Biochemist: What surface of the target does this binder cover?

Structural biologist: A patch of the bacterial co-chaperonin GroES, comprising its N-terminal stretch and neighbouring strands. We have no binding measurements; every structure and outcome here comes from prediction.

Biochemist: The target sequence is: MKLVPLSDRVVLKQCEAEETTKSGIILTSSAQEKPQEAEVIAVGPGGMVDGKEVTMQVKTGQKVIYSKYAGTEVKLDGEEYIIVRQSDILAVVE

The starting minibinder, our first baseline, is: GNPDEPISPAATRLFERLLRRRFPEVRRAEIIAYMEDGYRFLIFAELDDGRTVIARGDLRRRSVEVLAVRN

In silico complex, binder last:
């Protein structure tokens, strides 16, 4: 199923960071207190948001770091997504 | 779905009304995404006590399904 975000919203899906670090890095509650890494799944069209024009600068397929507490987590059909505003994306990692 | 067409205010009001049947405390609701079928929507709602509700709305069935309630 494919979500199409509105306005300046971006759909993210968390990366499988635990598998990539096999060296005992703990994917725990303490790790969740830091900015999180995710993949951009879909990008909203931008446009007028709160009286200002927003141009979307992230693209589908990029890896990003976002502010942990800013996202709206949702589970659809067994898949977990995070929906943020672009301003909550801190950096593009690639 | 027209990419430049905003979501109908009527759709937002419908889903807010339906959510308020389950959660009278809903202060406001917002459609934050839609599915490519054009009939189903993802709705974010805030309750008076600070909780949030995530729901899936279906415009053809005129119904909502609560997916999560968060503190």
């Amino acid at each position: 199923m494919k979500l199409v975000p509105l306005s300046d919203r971006v759909v993210l899906k968390q990366c499988e960071a635990e598998e990539t670090t096999k060296s005992g890095i703990i994917l725990t509650s303490s790790a969740q207190e830091k900015p999180q890494e995710a993949e951009v799944i879909a990008v909203g069209p931008g446009g007028m948001v709160d009286g200002k024009e927003v141009t979307m600068q992230v693209k589908t397929g990029q890896k990003v770091i976002y502010s942990k507490y800013a996202g709206t987590e949702v589970k659809l059909d067994g898949e977990e997504y995070i929906i943020v505003r672009q301003s909550d994306i801190l950096a593009v990692v690639e | 779905g027209n990419p430049d067409e905003p979501i109908s205010p009527a759709a937002t009001r419908l889903f807010e009304r339906l959510l308020r049947r389950r959660f009278p405390e809903v202060r406001r609701a917002e459609i934050i995404a839609y599915m490519e079928d054009g009939y189903r929507f993802l709705i974010f709602a805030e309750l008076d006590d600070g909780r949030t509700v995530i729901a899936r709305g279906d415009l053809r069935r005129r119904s909502v399904e609560v997916l999560a309630v968060r503190n």

The binder's Met35 lies against the target's Met1, Leu3 and Leu76, and its Arg40 grazes Met1. Could lysine in place of Met35, with glutamine in place of Arg40, cost it some grip?

Structural biologist: No, the predicted grip holds, and the baseline stands. Lys35 keeps Met1 and forms a salt bridge with the target's Asp77, perhaps offsetting the lost leucine contacts. Gln40 has no lasting partner.

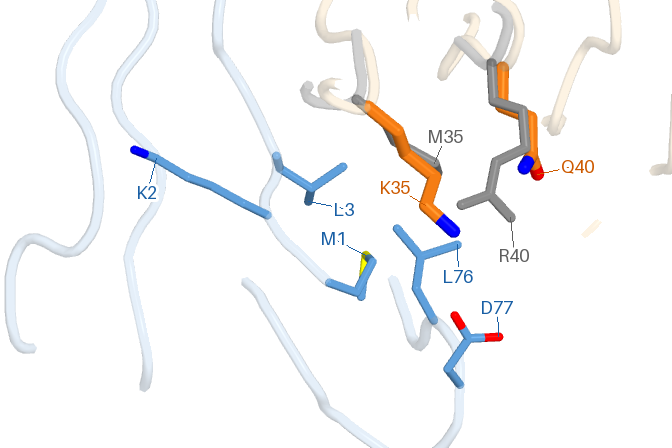
Lysine in place of Met35 and glutamine in place of Arg40 near Met1, Leu3, Leu76 and Asp77, with old side chains gray, new ones orange and target residues blue. Throughout, dashed lines are the polar contacts of just the one model drawn; a bond that most other predictions lack is treated as absent in the text.

Biochemist: Ala33, on the binder's first strand, brushes the target's Val4, Pro5 and Leu6. Does valine in its place improve binding?

Structural biologist: No, predicted binding stays about level, so alanine remains. Valine meets the target's Leu3, Val4, Pro5 and Ile83, apparently fitting without adding much.

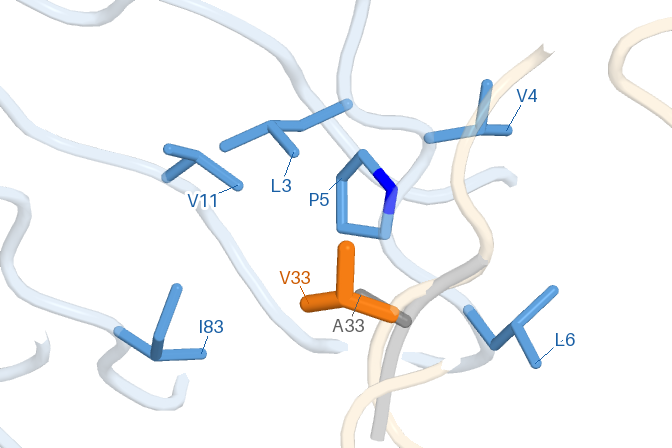
Valine in place of Ala33, near the target's Leu3, Val4, Pro5 and Ile83.

Biochemist: What would you expect from isoleucine in place of Leu19 and glutamate in place of Arg22? Both are helix positions without steady target contact.

Structural biologist: Probably stronger binding, and this becomes the baseline. Neither new residue engages the target, but the binder's Phe44 gains the target's Val74 and Ile83. The effect may be indirect, and neither substitution can be credited alone.

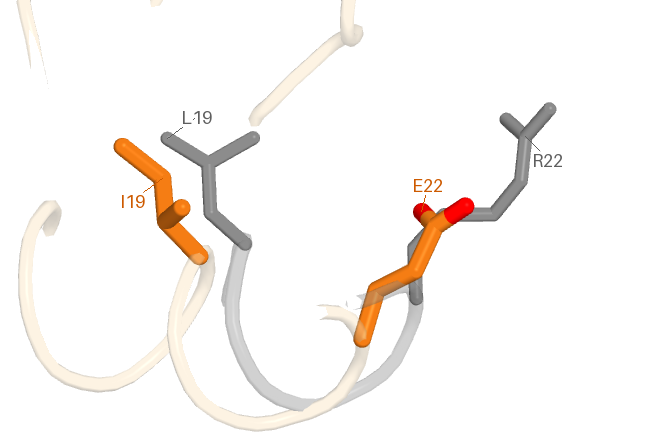
Isoleucine in place of Leu19 and glutamate in place of Arg22, with no target residue close enough to draw.

Biochemist: The binder's Glu36 rests against the target's Lys2, their backbones hydrogen-bonded. How does arginine in its place alter recognition?

Structural biologist: Predicted recognition improves greatly, and we carry this forward as the baseline. Arg36 only skims the target's Met1, which hardly explains the gain. The pose shifts, however: the binder's Ala33 and Phe44 reach Leu3, and its Ile31 meets Leu6, while Phe44 leaves Thr72 and Ile83, and Leu42 leaves Val74. That new seating may be what helps.

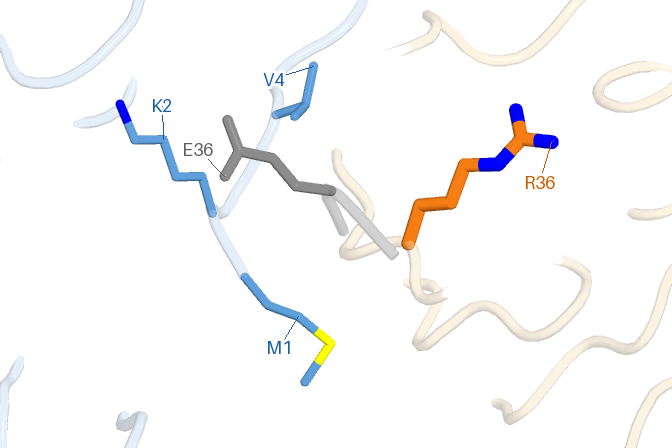
Arginine in place of Glu36, near the target's Met1, Lys2 and Val4.

Biochemist: The binder's Tyr34 pairs backbones with the target's Val4 and covers Val4 and Leu6. If I can only afford improvements, does asparagine in its place qualify?

Structural biologist: It doesn't; predicted binding falls sharply, and the binder cannot be placed with confidence. A small polar side chain probably cannot replace the ring over those hydrophobic residues.

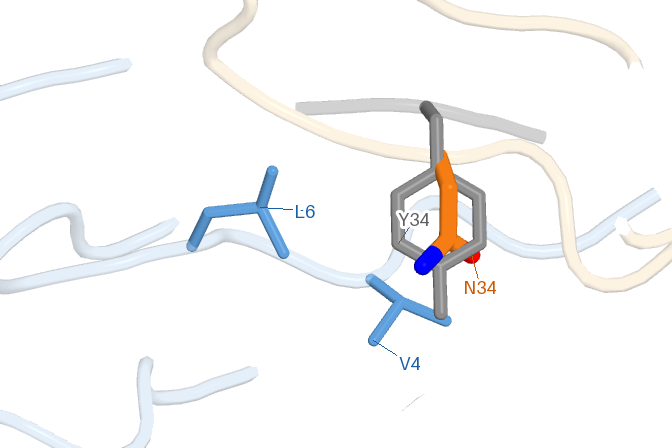
Asparagine in place of Tyr34, with the target's Val4 and Leu6.

Biochemist: Val64, on the binder's fourth strand, has no regular target partner. Could isoleucine in its place loosen the grip?

Structural biologist: No, the modelled grip is much as before, and the baseline stays. Isoleucine finds no partner either.

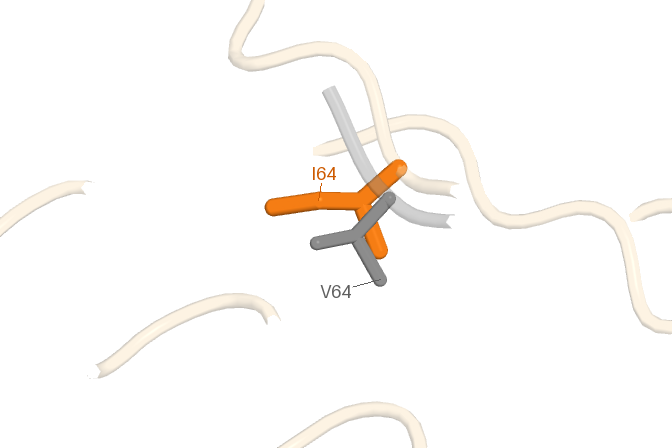
Isoleucine in place of Val64, with no target residue within drawing range.

Biochemist: In the baseline, the binder's Glu46 forms a salt bridge with the target's Arg9 and a hydrogen bond with Thr72. Does tyrosine in its place bind better?

Structural biologist: No, it is predicted to bind worse, so glutamate stays. Tyrosine hydrogen-bonds to Arg9, but the pose shifts and the binder's Phe44 trades Leu3 for Thr72 and Ile83. A neutral hydroxyl is probably a poorer match for arginine than a carboxylate.

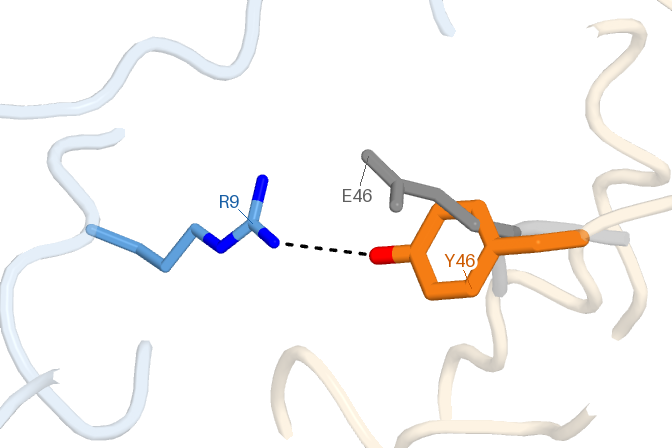
Tyrosine in place of Glu46 beside the target's Arg9, with the old binder laid onto the new pose.

Biochemist: Phe44, on the binder's second strand, sits against the target's Leu3 and Val74. What should aspartate in its place do to binding?

Structural biologist: Probably weaken it greatly, so the baseline holds. Aspartate hydrogen-bonds to the target's Thr72, but the pose moves and the binder's Glu46 loses its salt bridge. Replacing a ring with a charge likely leaves that greasy patch poorly covered.

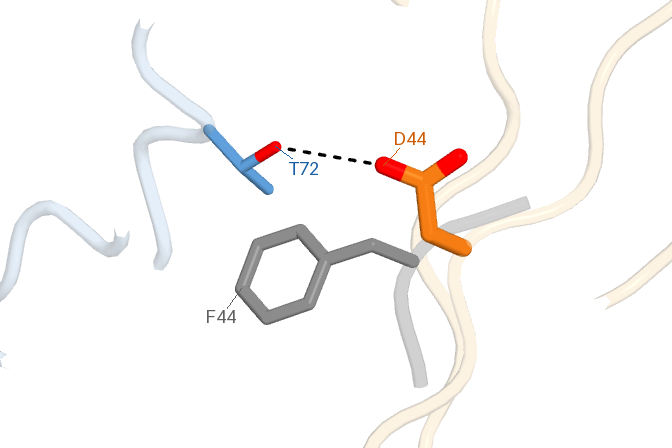
Aspartate in place of Phe44 near the target's Thr72, with the old binder laid onto the new pose.

Biochemist: The binder's Arg70 hydrogen-bonds to the backbone of the target's Glu73. How does alanine in its place affect recognition?

Structural biologist: Predicted recognition becomes far worse, and we keep arginine. Alanine cannot make that bond. The pose shifts, separating the binder's Ile31, Phe44 and Glu46 from Leu6, Leu3 and Arg9 respectively, so arginine may anchor the whole arrangement.

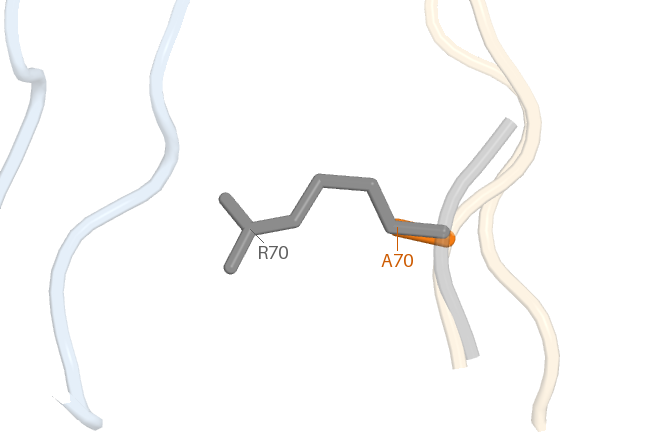
Alanine in place of Arg70, with the old binder laid onto the new pose and no target residue near enough to draw.

Biochemist: Asp4, in a binder loop, makes no steady target contact. Does asparagine in its place earn a share of my budget?

Structural biologist: It doesn't; computed binding is flat. Asparagine also stays clear of the target, so this charge seems unimportant.

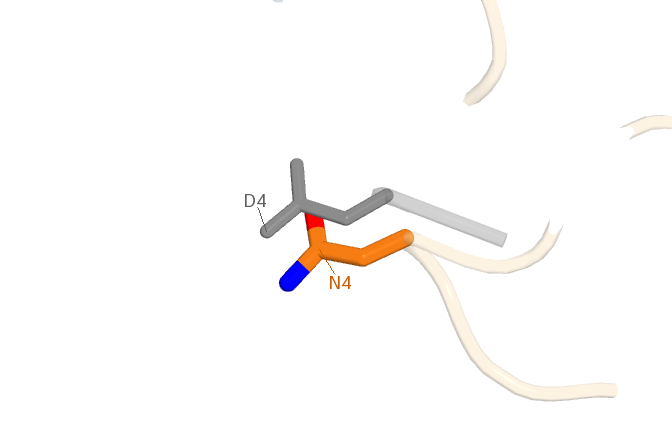
Asparagine in place of Asp4, with no target residue nearby to draw.

Biochemist: The binder's Leu42 just brushes the target's Leu76. Could phenylalanine in its place cost some grip?

Structural biologist: No, the expected grip hardly changes, and leucine stays. The ring finds no lasting contact, suggesting this position is marginal in the baseline's pose.

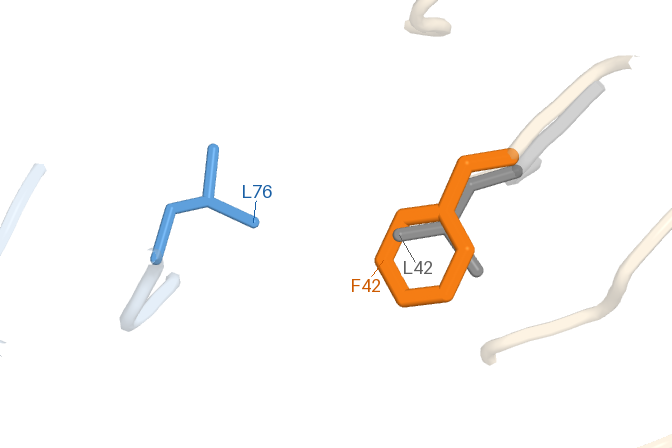
Phenylalanine in place of Leu42, near the target's Leu76.

Biochemist: The binder's Ala33 now rests on the target's Leu3, and its Asp37 grazes Met1. Does leucine in place of Ala33, with isoleucine in place of Asp37, improve binding?

Structural biologist: No, predicted binding is much worse, and both are dropped. Leu33 reaches the target's Leu3, Val4, Pro5, Val74 and Ile83, while Ile37 engages nothing. The binder's Phe44 loses Leu3, so leucine may crowd it, though either substitution could be responsible.

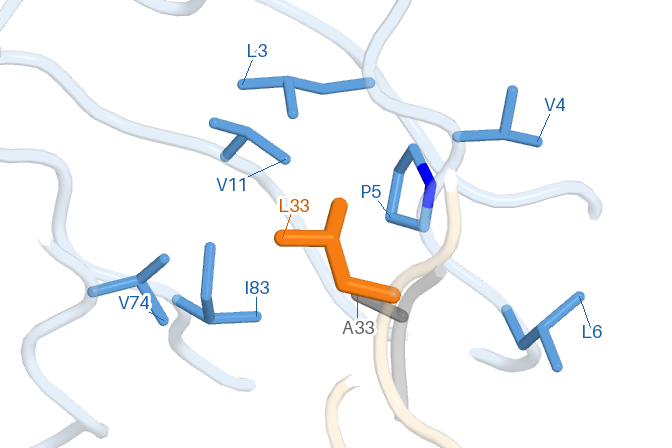
Leucine in place of Ala33, among the target's Leu3, Val4, Pro5, Val74 and Ile83.

Biochemist: The binder's Ile32 pairs backbones with the target's Leu6 and touches Arg9 and Ile83; its Arg36 skims Met1. What do you expect from leucine in place of Ile32 plus tyrosine in place of Arg36?

Structural biologist: Probably much weaker binding, leaving the baseline unchanged. Leu32 keeps those contacts and adds the target's Thr72, and Tyr36 still skims Met1, but the binder's Glu46 loses its bridge to Arg9. That loss may matter, though this step cannot separate the substitutions.

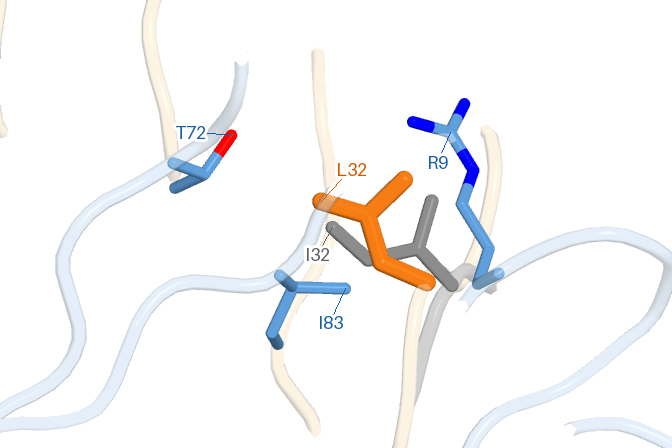
Leucine in place of Ile32, with the target's Arg9, Thr72 and Ile83.

Biochemist: Ile7, in a binder loop, leans on the target's Leu6. How does phenylalanine in its place change recognition?

Structural biologist: Modelled recognition worsens, so isoleucine stays. The ring still touches Leu6, and the binder's Phe44 gains the target's Leu76. These contacts don't explain the decline.

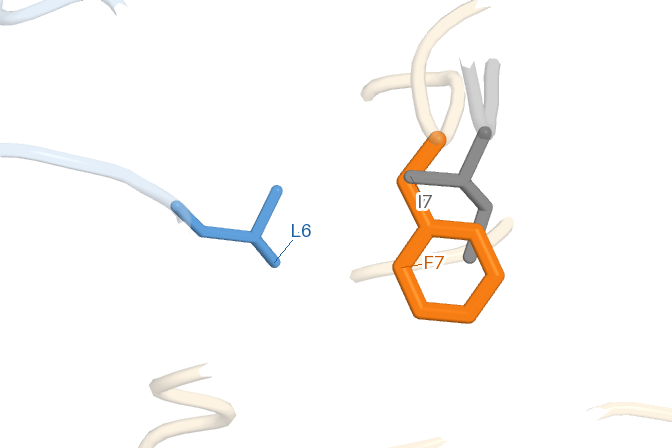
Phenylalanine in place of Ile7, beside the target's Leu6.

Biochemist: The binder's Ala33 touches the target's Leu3, and its Glu46 holds Arg9 and Thr72. Is isoleucine in place of Ala33, with aspartate in place of Glu46, worth funding?

Structural biologist: No, predicted binding drops steeply. Ile33 contacts the target's Leu3, Val4, Pro5, Val11 and Ile83, but Asp46 holds nothing, and the binder's Phe44 and Met35 lose Leu3 and Leu76 respectively. Aspartate may be too short, isoleucine too bulky, or both.

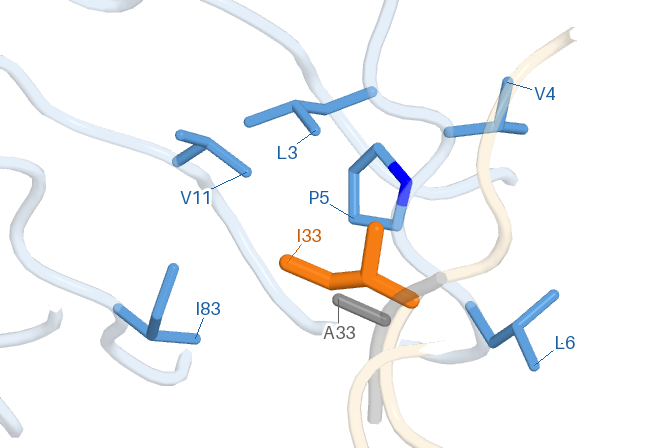
Isoleucine in place of Ala33, among the target's Leu3, Val4, Pro5, Val11 and Ile83.

Biochemist: Back to the binder's Tyr34, backbone-paired with the target's Val4 and covering Val4 and Leu6. Could lysine in its place weaken the grip?

Structural biologist: Yes, the predicted grip loosens greatly. Lysine retains those contacts, yet the pose shifts: the binder's Ala33 and Phe44 leave Leu3, and Phe44 also leaves Val74. Taken with asparagine, this suggests that the broad ring matters beyond the backbone pairing.

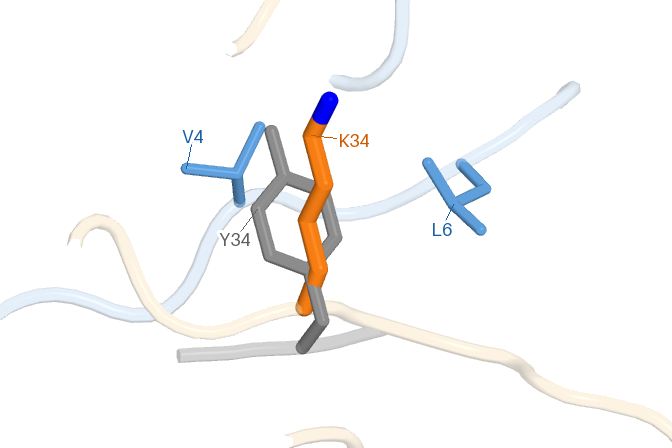
Lysine in place of Tyr34, with the target's Val4 and Leu6.

Biochemist: Which design comes out best overall?

Structural biologist: The one carrying Ile19, Glu22 and Arg36, predicted to bind far better than the start, with a confidently modelled interface: GNPDEPISPAATRLFERLIRREFPEVRRAEIIAYMRDGYRFLIFAELDDGRTVIARGDLRRRSVEVLAVRN

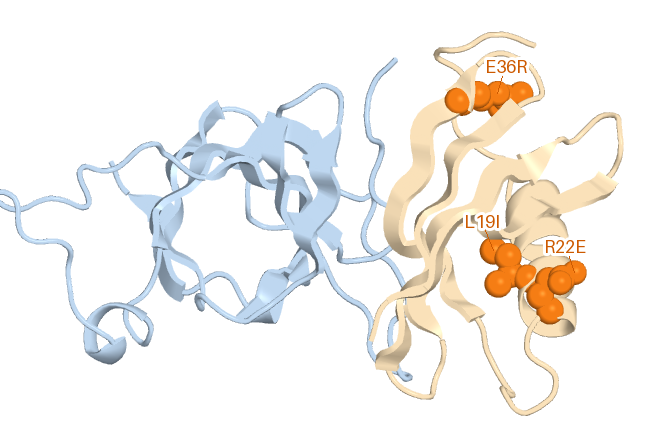
The whole final complex, target pale blue and binder pale orange, with side chains that differ from the start as orange spheres.

Biochemist: So what does this target want from a binder?

Structural biologist: The predictions favor a strand running alongside the target's N-terminal stretch, with the binder's Ile32 and Tyr34 pairing backbones with Leu6 and Val4. They favor hydrophobic cover: the binder's Tyr34 over Val4 and Leu6, Ile7 against Leu6, and Phe44 over Leu3 and Val74. Around that, the binder's Glu46 and Glu30 supply negative charge to the target's Arg9, and its Arg70 bonds to the backbone of Glu73. Arginine is favored over glutamate at binder position 36, possibly through the pose.

They argue against asparagine or lysine at binder position 34, aspartate at 44, tyrosine at 46, alanine at 70 and phenylalanine at 7. Position 33 seems safest small: valine is tolerated in the starting design, while leucine and isoleucine fare badly, though only seen alongside other substitutions. Extra contacts alone do not earn stronger predicted binding.